# Shaping an Antibody Interface on a Tn3 Family Transposase

A helical phenylalanine, flanked in sequence by two glutamates, gives this site its character: a greasy ring among acidic neighbors. It belongs to the target, a Tn3 family transposase from Burkholderiaceae, of which the sequence below may be a single domain. The binder was an antibody Fv. All structures were computed, and every change in binding reflects a model's rating of the predicted interface rather than a measurement.

Target sequence: MEHWQLAYLGMRQIPDELNEFELATFFTFSRKERGLIDARRTDLYRLGVGLHIGFVRMTGRTLDAYKQIPKALWSHLSEQLGVDPPGLGTLRSLYGRRTDTLVDHQMLAYQVLGFRPMTEHQRRYVLRWLKEHLSGRPERGQLLHELKRWPYEHRILIAHDRLLKRLIVQGRPGRRSRADRYAGTRLWRIDAG

Starting Fv: VH: EVQLVESGGGLVQPGGSLRLSCAASGFTFGGLGMHWVRQAPGKGLEWVASILNDGSLKYYADSVKGRFTISADTSKNTAYLQMNSLRAEDTAVYYCARVGFGGEFKYWGQGTLVTVSS VL: DIQMTQSPSSLSASVGDRVTITCRASQSISSYLAWYQQKPGKAPKLLIYSASTLQSGVPSRFSGSRSGTDFTLTISSLQPEDFATYYCQQYKSLHFTFGQGTKVEIK

In silico complex, binder last:
Amino acid sequence: MEHWQLAYLGMRQIPDELNEFELATFFTFSRKERGLIDARRTDLYRLGVGLHIGFVRMTGRTLDAYKQIPKALWSHLSEQLGVDPPGLGTLRSLYGRRTDTLVDHQMLAYQVLGFRPMTEHQRRYVLRWLKEHLSGRPERGQLLHELKRWPYEHRILIAHDRLLKRLIVQGRPGRRSRADRYAGTRLWRIDAG
Amino acid sequence: EVQLVESGGGLVQPGGSLRLSCAASGFTFGGLGMHWVRQAPGKGLEWVASILNDGSLKYYADSVKGRFTISADTSKNTAYLQMNSLRAEDTAVYYCARVGFGGEFKYWGQGTLVTVSS
Amino acid sequence: DIQMTQSPSSLSASVGDRVTITCRASQSISSYLAWYQQKPGKAPKLLIYSASTLQSGVPSRFSGSRSGTDFTLTISSLQPEDFATYYCQQYKSLHFTFGQGTKVEIK
Repeated sequence: MEHWQLAYLGMRQIPDELNEFELATFFTFSRKERGLIDARRTDLYRLGVGLHIGFVRMTGRTLDAYKQIPKALWSHLSEQLGVDPPGLGTLRSLYGRRTDTLVDHQMLAYQVLGFRPMTEHQRRYVLRWLKEHLSGRPERGQLLHELKRWPYEHRILIAHDRLLKRLIVQGRPGRRSRADRYAGTRLWRIDAG
Repeated sequence: EVQLVESGGGLVQPGGSLRLSCAASGFTFGGLGMHWVRQAPGKGLEWVASILNDGSLKYYADSVKGRFTISADTSKNTAYLQMNSLRAEDTAVYYCARVGFGGEFKYWGQGTLVTVSS
Repeated sequence: DIQMTQSPSSLSASVGDRVTITCRASQSISSYLAWYQQKPGKAPKLLIYSASTLQSGVPSRFSGSRSGTDFTLTISSLQPEDFATYYCQQYKSLHFTFGQGTKVEIK
């Protein structure tokens, strides 16, 4: 089954260019999302939360690579939200100085979209699924696609590529004893693009 | 496998109305939505309308704005095109389409013919 | 709206010929251009997107290129199954527009 969004899933950065379709599809907000955005105290916070919402919608990941934002995207957000755009350096300064604000904006974004970090139960399900499917020696690329598509379809944040590759290794038949020793291991990394 | 199936085409008099349906399978209806593209006999392709996201964003070609309404039932993976005040120039095969990457139309239905004639 | 001017409107070619079809955009569309093949009675088929990226399953004899607002579809060695009508389409704007088409006929 082909996922219509597969080309965007798991991206770590906002693309250098976005067309009007991409801006409308990913960075144009519903009434519910506008309610969340408009409740922020400042225009910078409104722009920031909007940026994070669009990125989660586009990629299934939280945004931490916020230093490269296309002008078309910044203009689109500013026009939609009715704000004068501050310089991008202002956003970088905010998040660099206030890491808790970055985390709050990331959480607000994925929560309004109904996304949640992968639970330990879901992680164990993914490992079991991998063990069942790795016996046929599937191509690594196909497995990485499934580890992006399935979480997104179930509103589960997609883990960092490094973690996904490690899960593939742990799911191999010769690696089952290692996975068993990981009982109670860390949850998916949701913030490492 | 992604499949798009149009239905609802037929013969209608000028000023009449017709409703087209596009049933989708092989994917979950989502942010990329559904699109209608038409082709008059012997002519080229013309984009008609799009519905994006949860159905909250709707866009129309100028030639149909005010007369056509796009809608969707996401629980049924189905998009609709309500066509009112039909004119002879609306005669065409109507395709529904879905984008694959960034706005190009990767998936197309078979088309349904609409004929507007007295 | 962004106008797509496609040329030629038709051409005649023999199997094995190199065929070139062009589209010009009325303003910058970056690389947001697709090429489609359409055979009579069938829906269009995506050949190329992002100006030069070949869609999966499309033969390598098809290629696309961009120079500013000028875009080119090339078929390096025409095959019998390539006789069809070809369309370009911009997707920079939400008001998607197509070229008028190029009919490739057997000589």

Numbering runs sequentially along each chain and follows no antibody scheme. Binder residues carry the label VH or VL, and all others belong to the target.

In the starting model, that phenylalanine, target F21, lay against VH L32, VH V99 and VL L94. The light chain made hydrogen bonds along the stretch from target E17 to E22, while the heavy chain reached target W4, A7 and T28. Each trial modified the best design so far, called the baseline, and was compared with it.

## Trial 1: VH G31A and VH L32I

Both replacements fell in CDR-H1, where VH G31 grazed target T25 and VH L32 rested on target W4 and F21. The variant came out about level in the prediction, and the baseline was kept.

The alanine still only brushed T25, and the isoleucine had no lasting contact, although VH N53 gained a hydrogen bond to the backbone of target A24. That gain may have offset the lost packing.

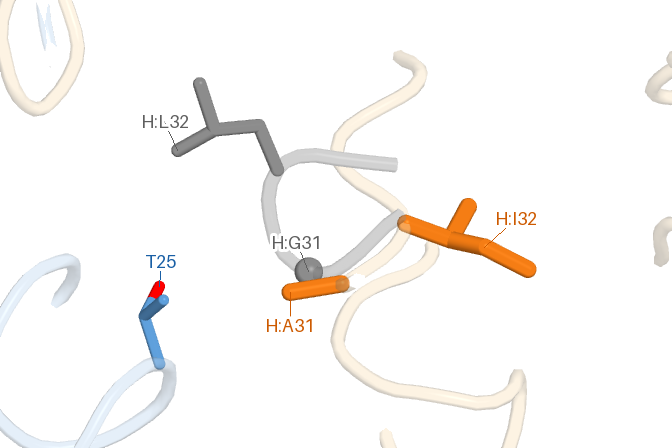
VH L32I and G31A near target T25, with the old binder laid onto the new pose; old side chains are gray, new ones orange and target residues blue. Dashes in these pictures mark polar contacts in a single prediction; the description keeps to bonds found in a majority of the models.

## Trial 2: VH Y59L and VH F101M

VH Y59 in CDR-H2 lightly touched target A24, and VH F101 in CDR-H3 packed against target A7. The prediction scarcely separated this variant from the baseline, which stayed.

The new leucine made no stable contact, while the methionine settled against target W4. VH N53 again bonded to the backbone of A24, and VH L57 left target T28. Flexible, nonpolar methionine was plausibly an adequate substitute for the ring.

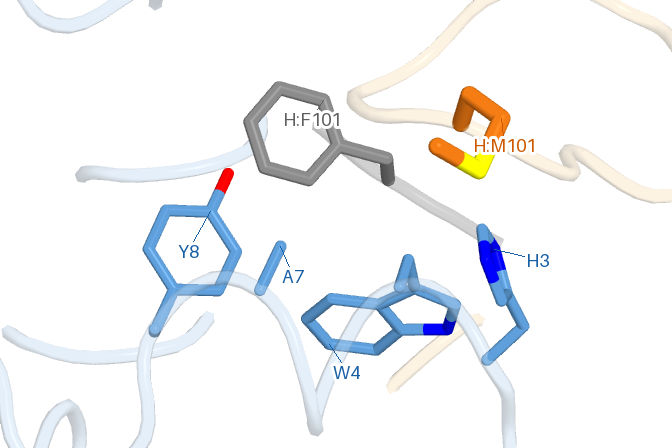
VH F101M beside target H3, W4, A7 and Y8.

## Trial 3: VH G103Y and VL S93K

VH G103 in CDR-H3 made only glancing contact with target F21, whereas VL S93 in CDR-L3 hydrogen-bonded to target E20. The pair came out far behind in the prediction and was dropped.

The model could not place the variant reliably, so no new contacts could be read. Lysine seems a natural partner for glutamate, but it is much longer than serine, and tyrosine needs far more room than glycine. Either could have disturbed the fit.

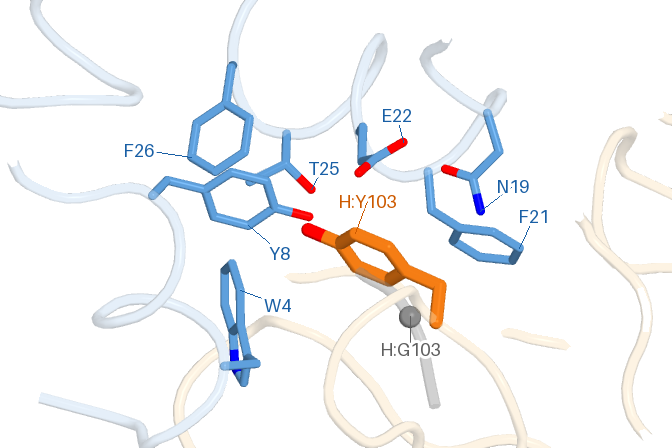
VH G103Y among target W4, Y8, N19, F21, E22, T25 and F26.

## Trial 4: VH G102E and VL Y91F

VH G102 and VL Y91, in the third CDR of each chain, both hydrogen-bonded to target N19 through their backbones. Replacing them put the design far behind in the prediction, and the baseline stood.

No dependable pose emerged. Backbone bonds can survive a change of side chain, but only if the loop keeps its shape. Glutamate would restrict the glycine's freedom and bring negative charge near target E22, although the lost tyrosine hydroxyl could also have mattered.

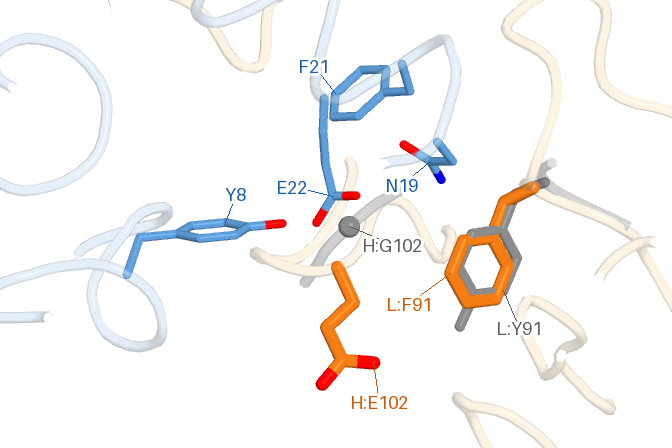
VH G102E and VL Y91F laid onto the earlier design's pose, near target Y8, N19, F21 and E22.

## Trial 5: VH G30P and VL L94Y

VH G30 in CDR-H1 had no regular partner. VL L94 in CDR-L3 packed against target E20 and F21 and bonded to E20 through its backbone. In the prediction, the variant trailed by a wide margin and was set aside.

Its position on the target was uncertain. Tyrosine may have been too large for the space beside F21, or proline may have forced CDR-H1 into another shape.

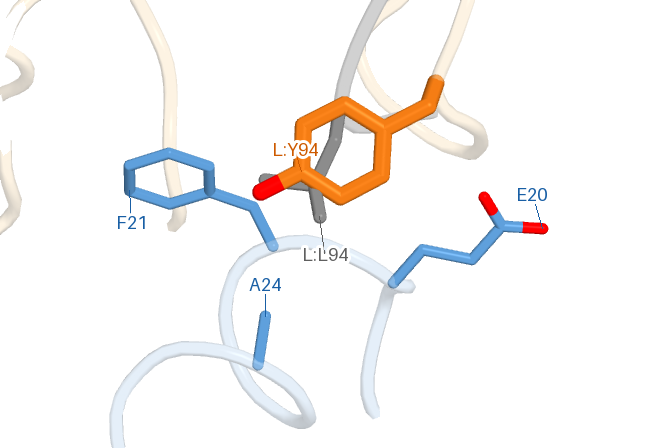
VL L94Y next to target E20, F21 and A24.

## Trial 6: VH R98S and VL S30I

VH R98, at the base of CDR-H3, made no consistent target contact, while VL S30 in CDR-L1 hydrogen-bonded to target E17. These replacements came out far behind in the prediction, leaving the baseline unchanged.

The model again found no convincing arrangement. Isoleucine lacks a hydroxyl to offer E17. An arginine at the base of CDR-H3 also often supports the loop, so its removal may have been costly even without a target contact.

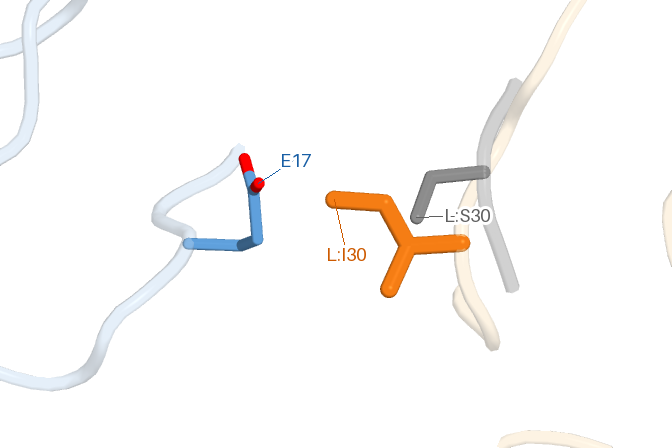
VL S30I opposite target E17.

## Trial 7: VH L57F and VL S30A

VH L57 in CDR-H2 lay against target T28, and VL S30 supplied its hydrogen bond to target E17. The prediction placed the variant far behind, and neither replacement was kept.

The phenylalanine packed against target A24 instead of T28, the alanine merely skimmed E17, and VH F101 picked up target Y8. Both designs lacking the serine had now fared badly, which suggested that its hydroxyl was useful, though each carried a second replacement.

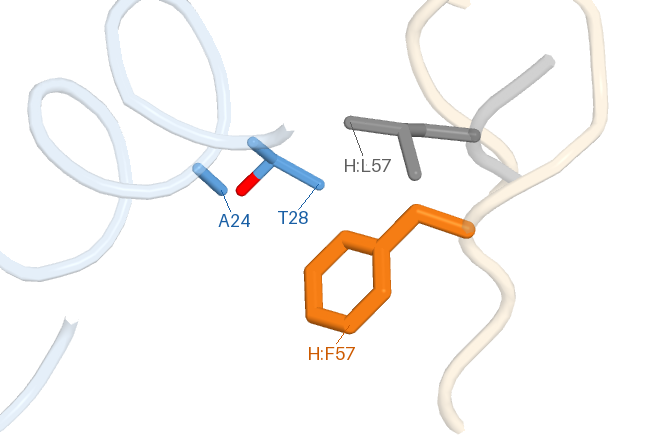
VH L57F with target A24 and T28.

## Trial 8: VH G31L

This single replacement returned to CDR-H1, where VH G31 just reached target T25. It came out ahead in the prediction and became the baseline.

The leucine packed against target W4, F26 and R57. Elsewhere, VH G100 formed a backbone-to-backbone hydrogen bond with W4, VH K106 met target H3, and VL Y32 added packing against target E17. Leucine probably filled a largely nonpolar recess that glycine, and the alanine of trial 1, were too short to reach.

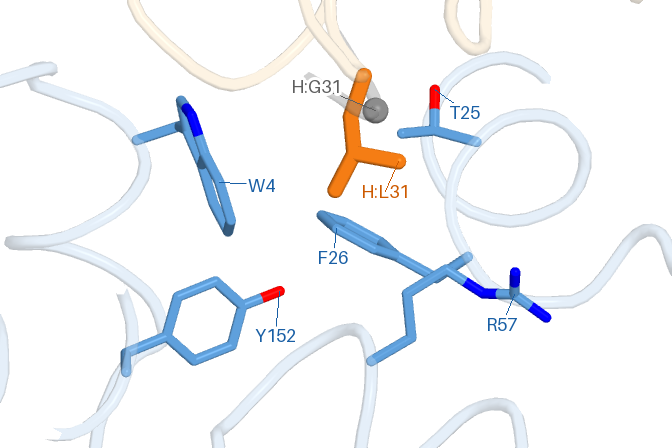
VH G31L among target W4, T25, F26, R57 and Y152.

## Trial 9: VH L32F and VH V99L

Both original residues packed against target F21, and VH L32 also touched target W4. Enlarging them together left the variant far behind the new baseline in the prediction, so it was discarded.

No trustworthy pose was obtained. Both replacements preserved hydrophobic character, which pointed to shape as the difficulty: the space around F21 may not have accommodated the added bulk.

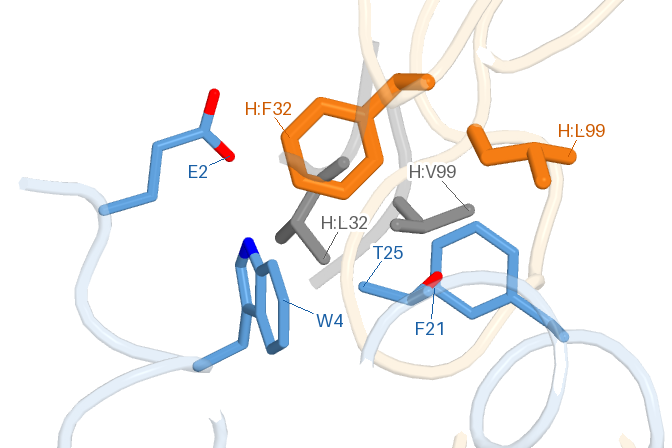
VH L32F and V99L near target E2, W4, F21 and T25.

## Trial 10: VH R98P and VL Y32H

In this baseline, VH R98 formed a salt bridge with target E2. VL Y32 in CDR-L1 packed against target E17 and N19 and hydrogen-bonded to E22 and the backbone of E17, L18 and N19. The variant came out behind in the prediction and was not adopted.

The pose shifted. The histidine packed and bonded only with N19, while the proline, VH V2 and VH F27 met target W4. VH L31 exchanged target F26 and R57 for F115, and VH L32 lost F21. The new contacts apparently did not repay the loss of the salt bridge and the established packing.

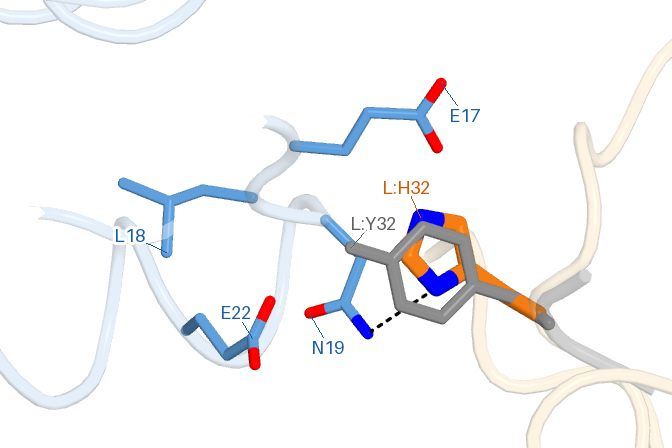
VL Y32H alongside target E17, L18, N19 and E22.

## Trial 11: VH L57Y and VH G102E

VH L57 now rested on target A24 and T28, and the backbone of VH G102 bonded to target N19. With both replaced, the design finished far behind in the prediction, and the baseline held.

The binder could not be placed with confidence. Glutamate at VH 102 had now appeared in two large setbacks, as had an aromatic ring at VH 57. Both were suspect, but neither had been tested alone.

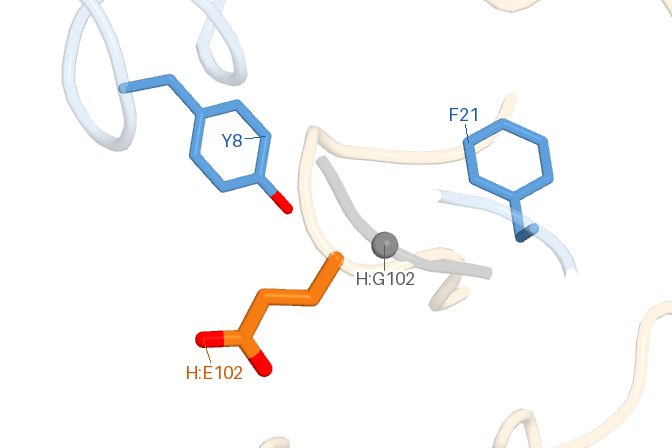
VH G102E laid onto the earlier design's pose, near target Y8 and F21.

## Trial 12: VH G100E and VL K92N

Each original residue made a backbone-to-backbone hydrogen bond, VH G100 in CDR-H3 with target W4 and VL K92 in CDR-L3 with target E20. The prediction put this pair far behind, and it went no further.

The asparagine preserved the bond to E20. The glutamate packed against target H3 without the bond to W4, while VH L57 lost target A24 and VH K106 lost H3. Adding an acid and removing a lysine made the binder more negative, which probably suited this glutamate-rich site poorly.

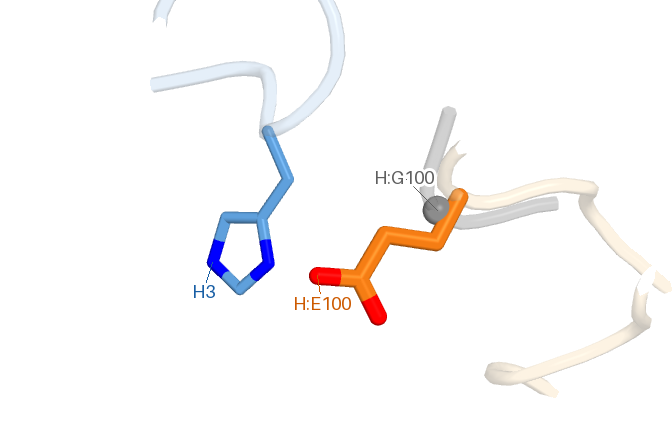
VH G100E beside target H3.

## Trial 13: VH F101L and VL Y32S

VH F101 lay across target H3, W4, A7 and Y8, while VL Y32 packed and hydrogen-bonded along the stretch from target E17 to E22. The variant came out far behind in the prediction, and both rings were retained.

There was no reliable pose to inspect. Because methionine had been tolerated at VH 101 in trial 2, the drastic shortening of VL Y32 was the likelier cause, though branched leucine might also have fitted poorly.

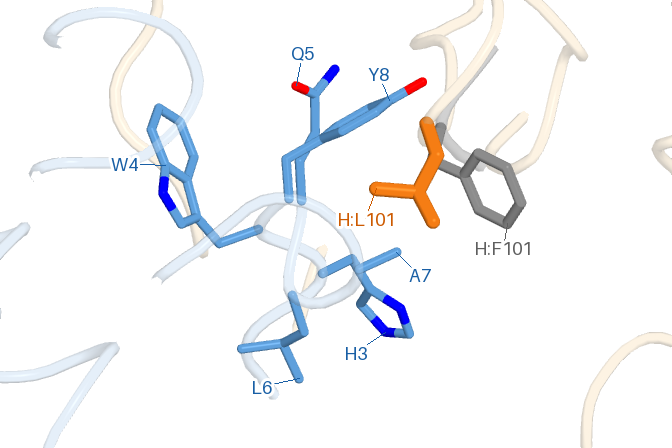
VH F101L with target H3, W4, Q5, L6, A7 and Y8.

## Trial 14: VH S56R and VL Y32W

VH S56 in CDR-H2 had no persistent contact, whereas VL Y32 packed against target E17 and N19 and bonded to E22 and the nearby backbone. Together the replacements came out ahead in the prediction, and both entered the baseline.

The arginine hydrogen-bonded to the backbone of target T28 and F29 and packed against target S30, despite lying near the like charge of target R57. The tryptophan gave up the tyrosine's hydrogen bonds but covered E17, L18 and N19. Given the setbacks with histidine and serine, a broad ring may have mattered more there than a hydroxyl, although the arginine could have supplied the gain.

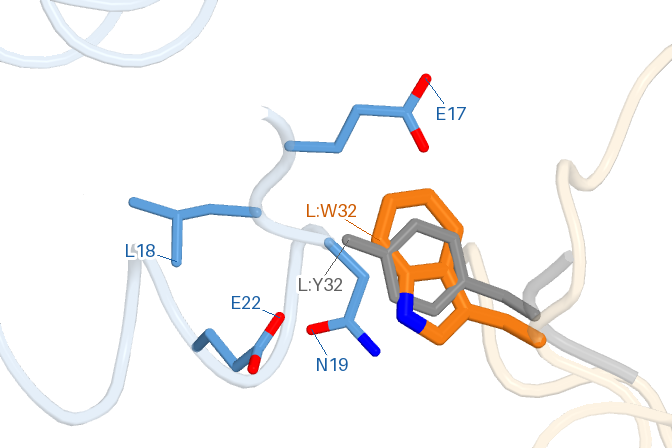
VL Y32W against target E17, L18, N19 and E22.

## Trial 15: VH F101Y and VL F96Y

Each replacement added a hydroxyl. VH F101 packed against target H3, A7 and Y8, and VL F96 in CDR-L3 grazed target F21. The result was roughly a tie in the prediction, so the baseline remained.

Both tyrosines reproduced the old contacts, and neither hydroxyl appeared to find a target partner. VH G100 lost a backbone hydrogen bond to H3 at little evident cost.

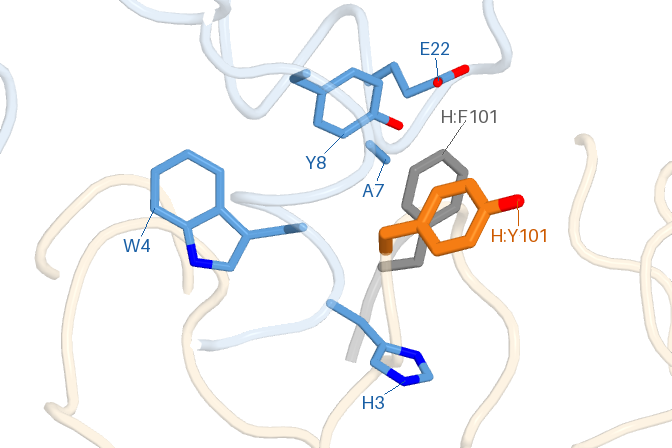
VH F101Y near target H3, W4, A7, Y8 and E22.

## Trial 16: VH G100L and VH E104Q

In CDR-H3, VH G100 made backbone-to-backbone hydrogen bonds with target H3 and W4, and VH E104 hydrogen-bonded to H3. This variant came out ahead in the prediction and became the baseline.

The leucine packed against H3 in place of the glycine's bonds, the glutamine had no lasting contact, and VH K106 and VL Y49 both lost H3. The contacts alone did not explain the gain. Removing a negative charge may have helped, consistent with trial 12, where an acid at VH 100 accompanied a setback.

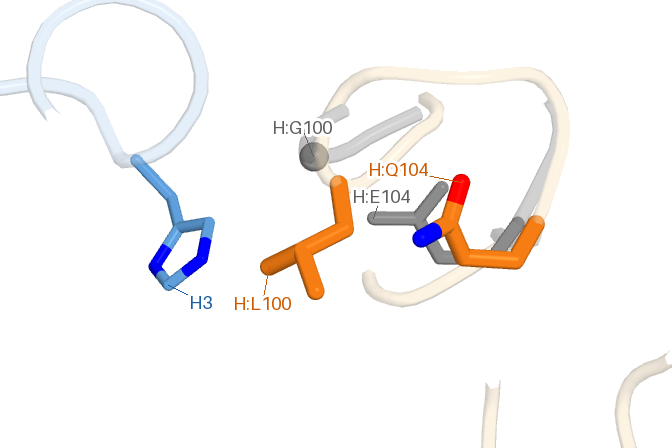
VH G100L and E104Q around target H3.

## The resulting design

The best design overall combined VH G31L, S56R, G100L and E104Q with VL Y32W. It came out far ahead of the start in the prediction, with a confidently modelled interface. Only VH G31L had been tested by itself.

Final Fv: VH: EVQLVESGGGLVQPGGSLRLSCAASGFTFGLLGMHWVRQAPGKGLEWVASILNDGRLKYYADSVKGRFTISADTSKNTAYLQMNSLRAEDTAVYYCARVLFGGQFKYWGQGTLVTVSS VL: DIQMTQSPSSLSASVGDRVTITCRASQSISSWLAWYQQKPGKAPKLLIYSASTLQSGVPSRFSGSRSGTDFTLTISSLQPEDFATYYCQQYKSLHFTFGQGTKVEIK

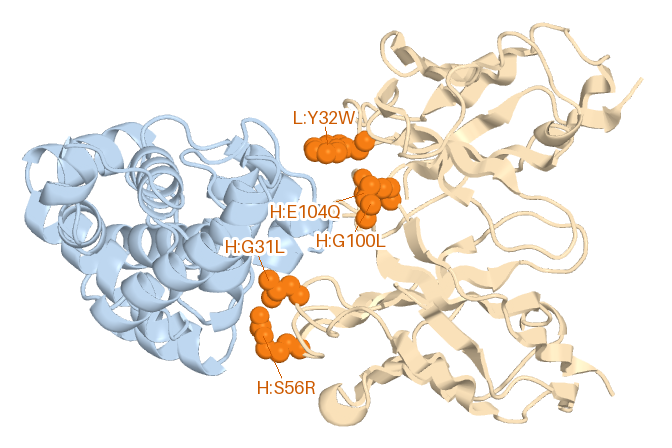
The whole final complex, with the target pale blue, the binder pale orange and side chains that differ from the start as orange spheres.

## What the target wants from a binder

The predictions favored a snug, mostly nonpolar surround for target F21, supplied by VH L32, H35, L52 and V99 and VL L94. On the neighboring surface, they favored leucine at VH 31 to reach target F26 and R57, and a large uncharged side chain at VH 101 against W4, A7 and Y8. Phenylalanine, methionine and tyrosine all served there. Leucine at VH 100 covered target H3, and VH R98 paired with target E2.

Along target E17 to E22, the favored designs kept a hydroxyl at VL 30, a broad ring at VL 32, and backbone hydrogen bonds from VH G102 and VL Y91, K92 and L94. Around target A24 to S30, they combined packing by VH L57 and Y59 with hydrogen bonds from VH N53 and R56 to the target backbone.

Although these warnings rest on paired replacements, the predictions argued against added bulk around F21, new acids in CDR-H3, aromatic rings at VH 57, smaller side chains at VL 32, and the loss of VL S30 or VH R98.